# Fitting a minibinder to a tRNA methyltransferase

The target is a bacterial tRNA (cytidine(34)-2'-O)-methyltransferase, an enzyme that methylates a ribose in the anticodon of certain tRNAs. The site of interest is an exposed β-strand with its neighboring helices and loops. Every structure and binding effect described here comes from a computer prediction, and none is measured.

The target sequence: MPKIVLFNPEIPPNTGNIARLCVATDCELHLIKPLGFSLSDRYLKRAGLDYWEYLKLFVHNSFQDFLEVHNGDLYFFSSKGTKIYTQIDYKEDDYLIFGSETLGFPSNIFEDFKDRIYTIPMFGKVRCLNLSNSVAIVLYEALRRLRGF

The starting design, an 83-residue minibinder: MIEVSKEEPNLYLLRVDVPLLGRTLLYQGQFAAERDPDGTIDAMLMAYVVKGETQEEMEALEAFVRENAEALKELVREFVRRQ

Backbone model:
Amino acid sequence: MPKIVLFNPEIPPNTGNIARLCVATDCELHLIKPLGFSLSDRYLKRAGLDYWEYLKLFVHNSFQDFLEVHNGDLYFFSSKGTKIYTQIDYKEDDYLIFGSETLGFPSNIFEDFKDRIYTIPMFGKVRCLNLSNSVAIVLYEALRRLRGF
Amino acid sequence: MIEVSKEEPNLYLLRVDVPLLGRTLLYQGQFAAERDPDGTIDAMLMAYVVKGETQEEMEALEAFVRENAEALKELVREFVRRQ
């Protein structure tokens, strides 16, 4: 299964929606600290009562710590990407990495991984999607490719 | 080794040395826990904290957590009771 990585997530409802999506698809969810909220947040605890026990949730103290343990290809999703997310040849165990809600990715990620940055095309007047919508769109394209549906 | 520490209000870190894959791995889990008005302690595993583990090691530790979920919660509950 592809793995979902949230870089410095800030908004509990977004992480909660993505966690439910990961349980429904049996995908690992990885969070890169710092987080904009505590894991003891009451919204997360209430939202997760019926599914959190099935969640494969992993927390990394830094992006560098994540880089030391990852074992699949890395793909970064940003409105600043020049390649479209449907152009990826998705593999099992790929990491699908999404930036923070307000700051996206720091500049060193754009420099170090410039050939791994992809975008979801926008056709309307809004320039970015809610984080949970972006994750769902990319994950289900990856799954469509991998499962042939 | 078995160690519980308070990271934040209602958030605790449990650290346990676990013999897996022919070596000793360190499980680290973050638990949300608080004392209810009736004196019971509601503890919930929120996340596995990754530090240097390979994917194979993470999978083995995840399986360990699933098999030992209630025992791990009880370690956190005992720590909270002593606070």

The binder's fourth strand pairs with the target's Leu57 and Val59, while its other strands and its helix meet the surrounding surface. Each design makes one replacement in the best design so far, the incumbent.

## The helix and the third strand

The binder's Glu62, in the helix, rests against the target's Lys56. Is the Glu62→Val variant predicted to lose affinity? Yes, a great deal, and the starting design stays. No reliable bound arrangement emerges, so there are no new contacts to explain the loss.

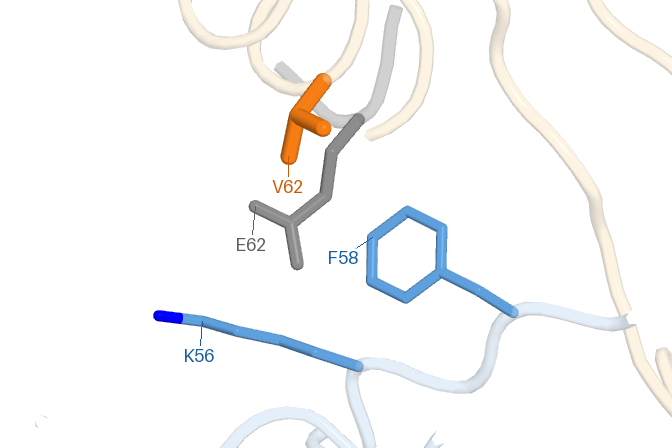
Glu62→Val laid onto the earlier design's pose, with the old side chain in gray, the new one in orange, and the target's Lys56 and Phe58 in blue. Throughout, dashed lines are the polar contacts of just the one model drawn; the text goes by what most predictions agree on, which may be fewer bonds.

Farther along the helix, Ala69 has no steady contact with the target. Is Ala69→Leu likely to strengthen binding? Yes, the prediction improves, and this design becomes the incumbent. Leucine brushes the target's Glu53, while the binder's Met44 loses contact with the target's Lys45. Leucine's longer reach may help, though so light a touch is a thin explanation.

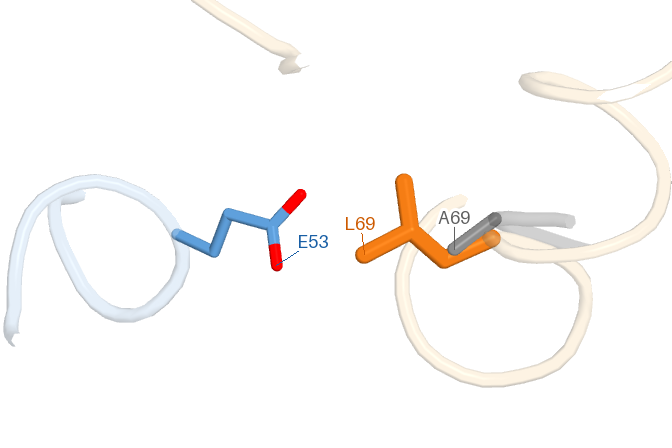
Ala69→Leu beside the target's Glu53.

Gln30, on the binder's third strand, only grazes the target's Leu39 and Val59. Does Gln30→Tyr help, hurt or make no difference? It helps predicted binding, and is carried forward with Leu69. Tyrosine hydrogen-bonds to the target's Lys33 and lies against Leu39, so its hydroxyl and ring probably suit this part-polar, part-greasy patch. Elsewhere, the binder's Val50 gains contact with the target's Val69, and the binder's Gln55 eases off the target's Asn71.

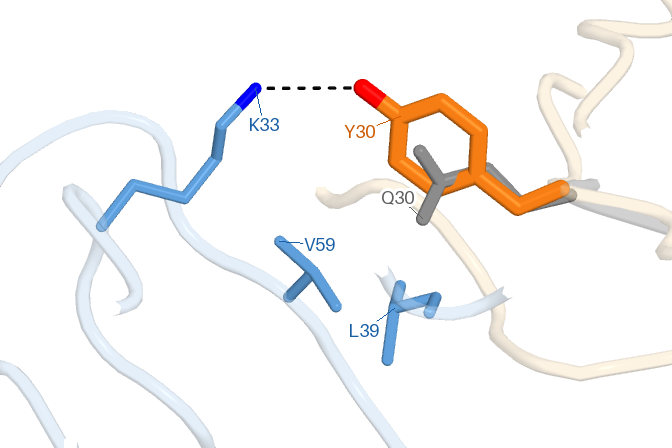
Gln30→Tyr with the target's Lys33, Leu39 and Val59.

## The loop before the helix

The binder's Glu53 sits in a loop, just within reach of the target's Val69. Would swapping the incumbent for the Glu53→Phe variant improve our hit? No, it is a predicted setback. Phenylalanine gets no better hold on Val69, so it probably adds hydrophobic surface without burying it. A salt bridge gained between the binder's Glu34 and the target's Arg42 does not compensate.

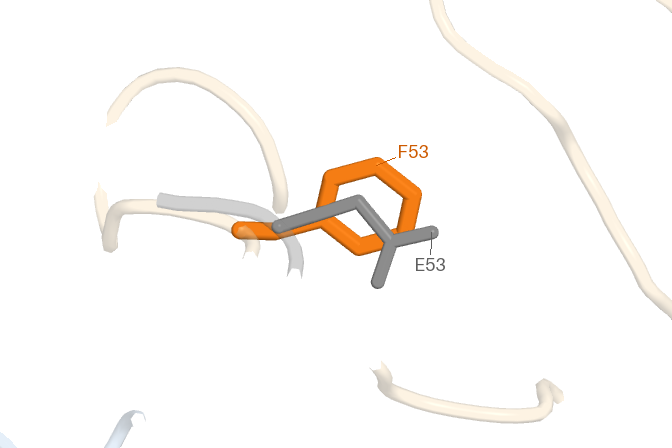
Glu53→Phe in the binder, with no target residue near enough to draw.

Next door, Gly52 also skims the target's Val69. How does the Gly52→Tyr variant compare with the incumbent? It is predicted to bind far more weakly. The contact with Val69 stays faint and does not explain the drop. One possibility is that the loop needs a backbone shape that glycine adopts more easily than tyrosine.

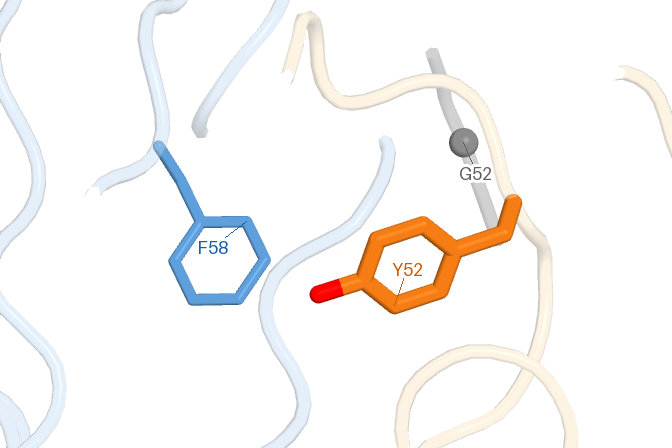
Gly52→Tyr near the target's Phe58, with the old binder laid onto the new pose.

## Along the pairing strand

Asp42, on the binder's fourth strand, forms a salt bridge with the target's Lys45 in the starting design but hardly reaches it in the incumbent. True or false: would Asp42→Glu cost some predicted binding? False; computed binding is retained, though without a gain the incumbent stays. Glutamate makes no steady contact, which suggests that the faint touch on Lys45 contributes little.

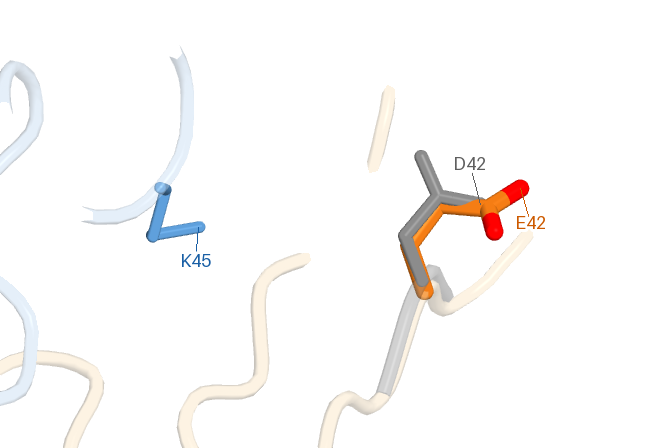
Asp42→Glu with the target's Lys45.

The binder's Met46 nestles against the target's Leu39 and Trp52, and its backbone hydrogen-bonds to Trp52. Does the Met46→Ile variant lose predicted affinity? Yes, and the loss is large. Isoleucine keeps all those contacts, but the binder's Ala32 parts from the target's Ser40. A shorter, β-branched side chain may fit this surface less well than flexible methionine, even with the same partners.

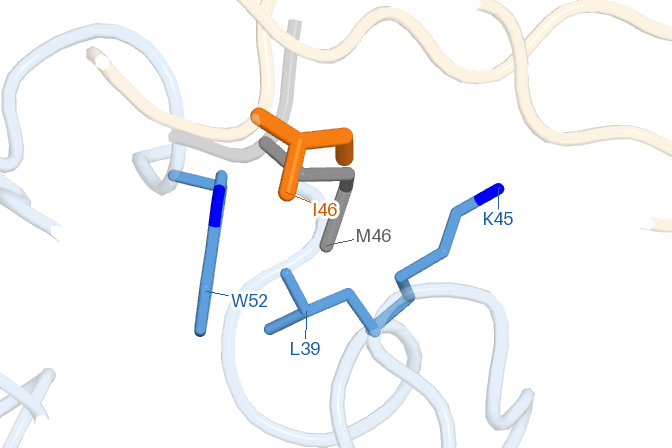
Met46→Ile among the target's Leu39, Lys45 and Trp52.

The binder's Tyr48 makes backbone hydrogen bonds with the target's Leu57 and Val59 and leans on Phe58. Is Tyr48→Pro likely to strengthen binding? No, it is predicted to weaken it severely, leaving no convincing placement on the target. Proline lacks a backbone NH and fits poorly within a strand, so it probably breaks the pairing.

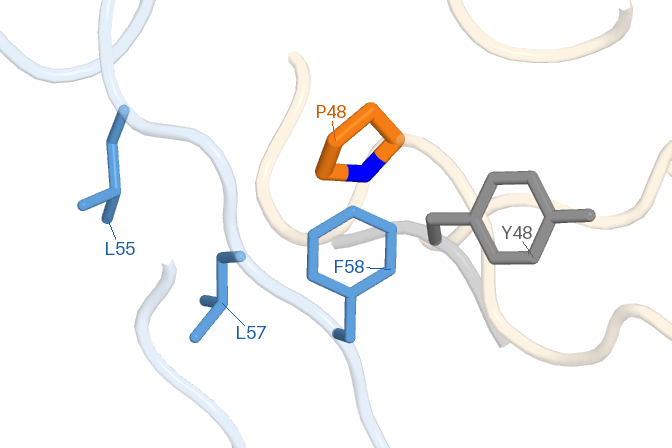
Tyr48→Pro laid onto the earlier design's pose, with the target's Leu55, Leu57 and Phe58.

## Where the strand turns toward the helix

Gln55, early in the binder's helix, lightly touches the target's Lys3, Glu28 and Asn71. How does Gln55→Phe rate: helpful, harmful or neutral? It harms predicted binding. The ring settles against the target's His70 and Asn71, and the binder's Lys73 gains a salt bridge with the target's Glu53. These gains do not explain the result, but a polar residue may be more at home near the target's charged Lys3 and Glu28.

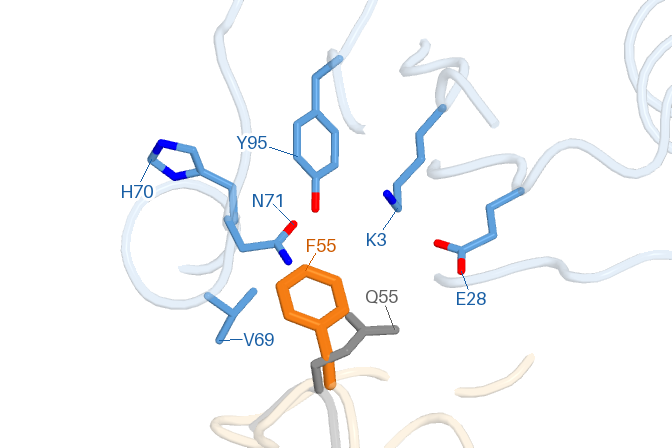
Gln55→Phe with the target's Lys3, Glu28, His70 and Asn71 among the residues drawn.

Back in the loop, the binder's Lys51 just reaches the target's Asn61. Would switching to the Lys51→His variant improve our hit? No, the prediction makes it a lateral change, and lysine stays. Histidine touches Asn61 just as lightly, so neither side chain seems to carry much of the interface.

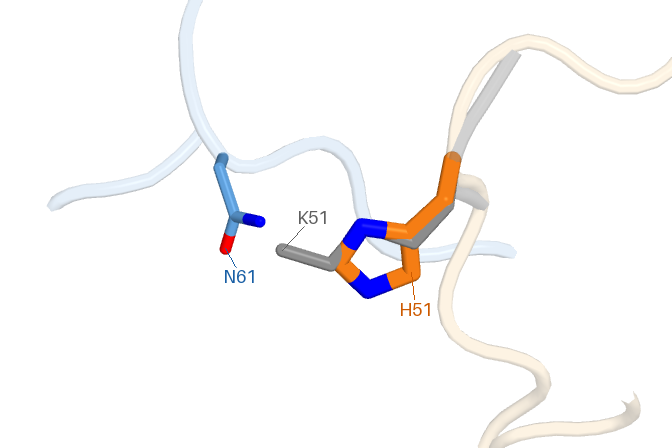
Lys51→His beside the target's Asn61.

The binder's Val50 sits among the target's Phe58, His60 and Val69, and pairs backbone to backbone with Val59. How does the Val50→Thr variant compare with the incumbent? Its modelled binding is much weaker. Of those contacts, only Phe58 remains. Threonine is nearly valine's shape, so the likely trouble is a hydroxyl in a largely nonpolar niche.

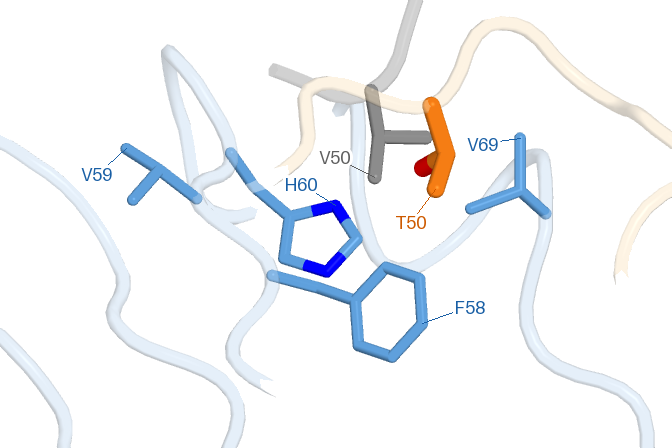
Val50→Thr with the target's Phe58, Val59, His60 and Val69.

Is it true that Val50→Lys, in that same niche, would cost predicted binding? True, and the cost is heavy. Lysine keeps the target's Val69 but gives up Phe58, His60 and the backbone bond to Val59. A long, charged side chain probably cannot settle where valine does.

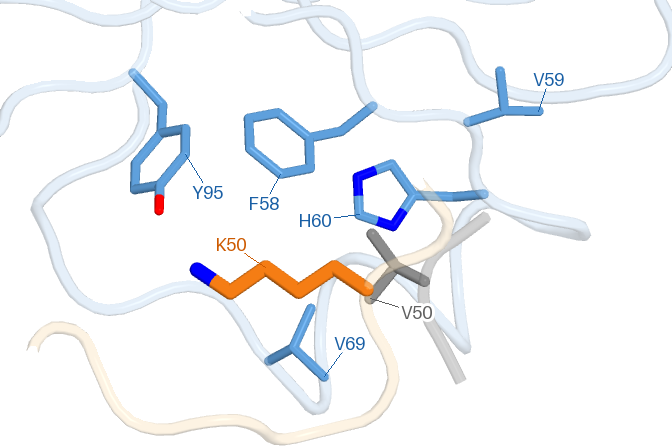
Val50→Lys with the target's Phe58, Val59, His60, Val69 and Tyr95.

The neighboring Val49 makes only glancing contact with the target's Val59. Is the Val49→Trp variant expected to lose affinity? Yes, computed affinity falls. Tryptophan lies against the target's Asn61 and hydrogen-bonds to it, and the binder's Gln55 regains the target's Glu28 and Asn71. However, the binder's Val50 loses the target's Val69, and the binder's Glu59 nears the like-charged Glu28. The bulky ring may shift the binder at a net cost.

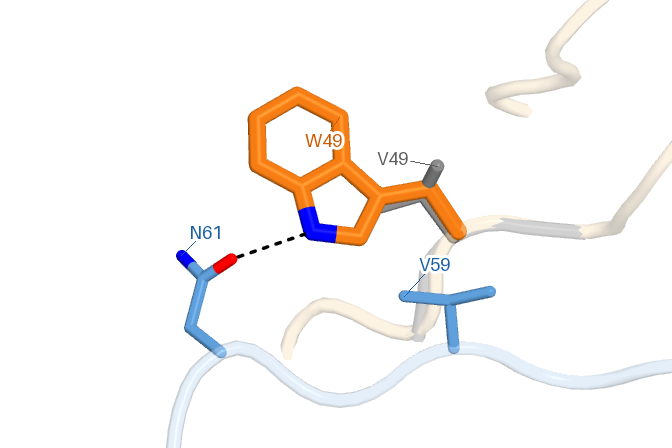
Val49→Trp with the target's Val59 and Asn61.

Is Val50→Ala, at the position that meets the target's Phe58, His60 and Val69, likely to strengthen binding? No, it is predicted to weaken it greatly. The backbone bond to the target's Val59 survives, but the side-chain packing disappears. Together with threonine and lysine, alanine suggests that this position needs both nonpolar character and enough bulk.

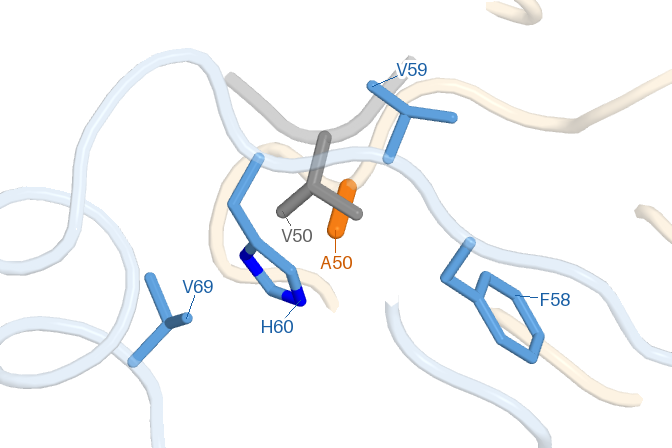
Val50→Ala with the target's Phe58, Val59, His60 and Val69.

## Around the target's Trp52 and Phe58

In the incumbent, which still carries Tyr30 and Leu69, the helix residue Glu62 lies against the target's Phe58. Does Glu62→Ile help, hurt or leave things level? It is neutral in the prediction and is not kept. Isoleucine also meets Phe58, while the binder's Tyr30 gains the target's Val59 and the binder's Lys51 forms a salt bridge with the target's Asp65. Glutamate's charge appears dispensable in this background.

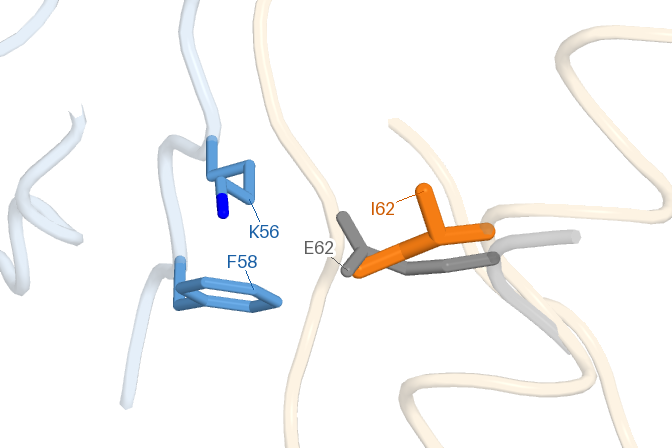
Glu62→Ile with the target's Lys56 and Phe58.

On the pairing strand, Met46 holds its place against the target's Leu39 and Trp52. Would trading the incumbent for the Met46→Trp variant improve our hit? No, it is a major predicted setback, with no dependable bound structure to inspect. The rigid ring system may be too large. Since isoleucine also fares badly, shape seems to matter here beyond greasiness alone.

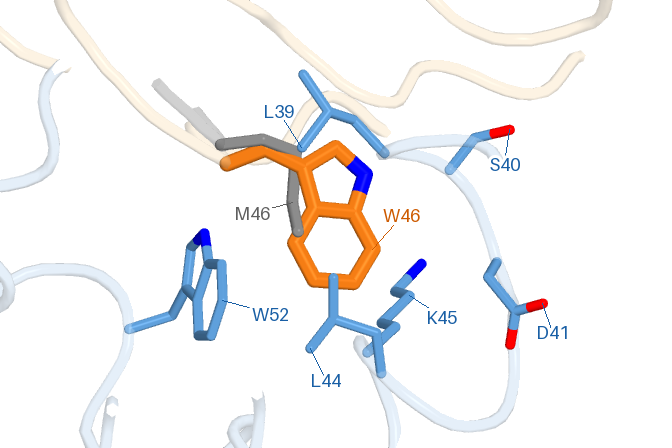
Met46→Trp with target residues including Leu39, Leu44, Lys45 and Trp52.

With the binder's Glu62 resting on the target's Phe58, how does a Glu62→Val variant of the present incumbent compare? It is predicted to bind more tightly, and becomes the new incumbent. Valine keeps the Phe58 contact. The binder's Gln55 hydrogen-bonds to the target's Glu28, and its Arg66 to the backbone of the target's Tyr54, although its Val50 loses the target's Val69.

The same replacement does very badly in the starting design, so its effect depends on Gln30→Tyr + Ala69→Leu, and these designs cannot say which matters more. Position 62 now meets an aromatic ring where it first met the target's charged Lys56, which may favor a nonpolar residue. Isoleucine's neutral result hints that compact size counts too.

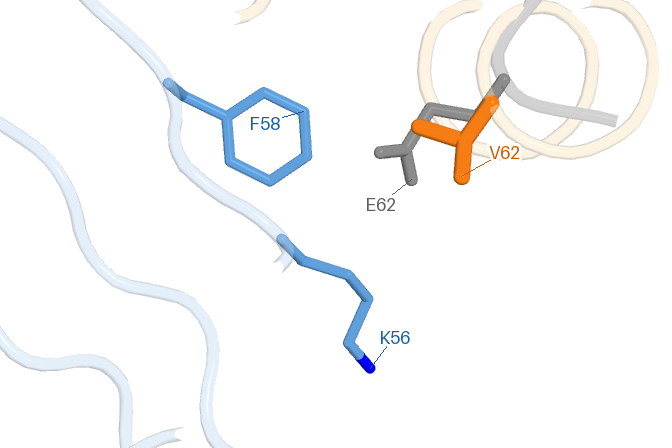
Glu62→Val with the target's Lys56 and Phe58.

The binder's Tyr48 still pairs with the target's Leu57 and Val59 and leans on Phe58. True or false: would Tyr48→Arg cost predicted binding? True, though less than proline does. Arginine preserves those contacts and adds a hydrogen bond to the backbone of the target's Leu55, but the binder's Arg66 loses its bond to the target's Tyr54. Intact pairing probably limits the damage, while an aromatic ring may be the better partner for Phe58.

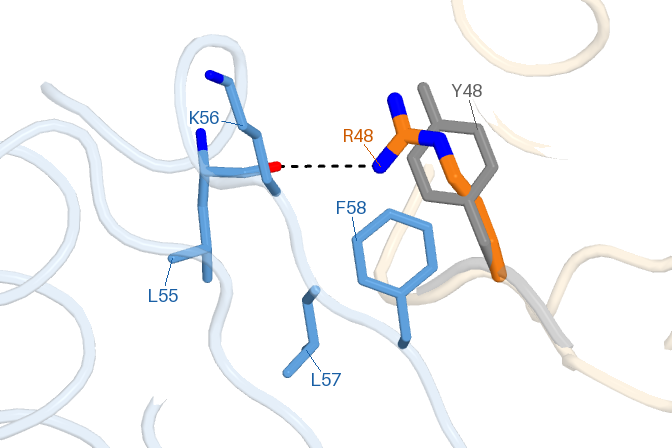
Tyr48→Arg with the target's Leu55, Lys56, Leu57 and Phe58.

Leu45, on the same binder strand, grazes the target's Trp52. Does the Leu45→Ile variant lose predicted affinity? No, computed affinity is preserved, and the incumbent stays. Both the isoleucine and the binder's Leu69 now rest on the target's Glu53. Nonpolar contact with this charged side chain apparently adds little here.

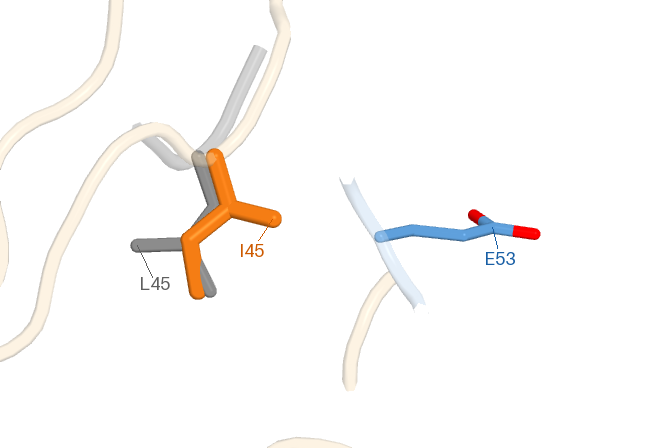
Leu45→Ile beside the target's Glu53.

## The interface as a whole

The best design overall is Gln30→Tyr + Glu62→Val + Ala69→Leu. It is predicted to bind far better than the starting design, and its interface is modelled with confidence.

Its sequence: MIEVSKEEPNLYLLRVDVPLLGRTLLYQGYFAAERDPDGTIDAMLMAYVVKGETQEEMEALVAFVRENLEALKELVREFVRRQ

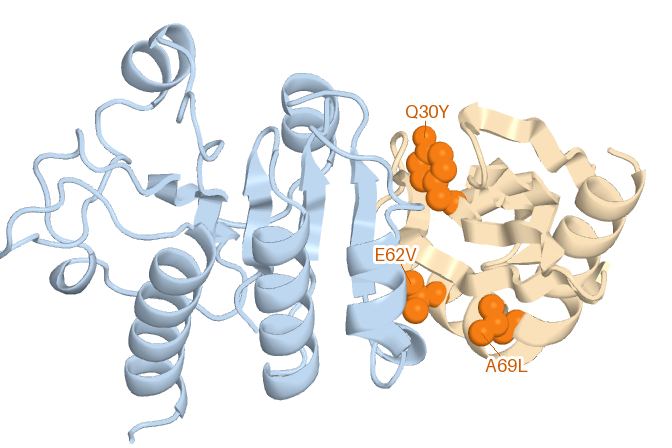
The final complex, with the target in pale blue, the binder in pale orange, and the side chains that differ from the start as orange spheres.

The predictions favor a binder that extends the target's sheet, with the backbones of binder positions 48 and 50 bonded to the target's Leu57 and Val59. Along that strand, they prefer flexible methionine at 46 against the target's Leu39 and Trp52, aromatic tyrosine at 48 against Phe58, and compact, nonpolar valine at 50 against Phe58 and His60.

Around this core, they favor tyrosine at binder position 30 to reach the target's Lys33 and Leu39, leucine at 69, and, with those two in place, valine at 62. Binder positions 42, 45 and 51 tolerate the modest replacements tried.

They disfavor proline at 48, isoleucine or tryptophan at 46, and a polar, charged or smaller residue at 50. Large aromatic residues at binder positions 49, 52, 53 and 55 also lower predicted binding, even where they make new contacts.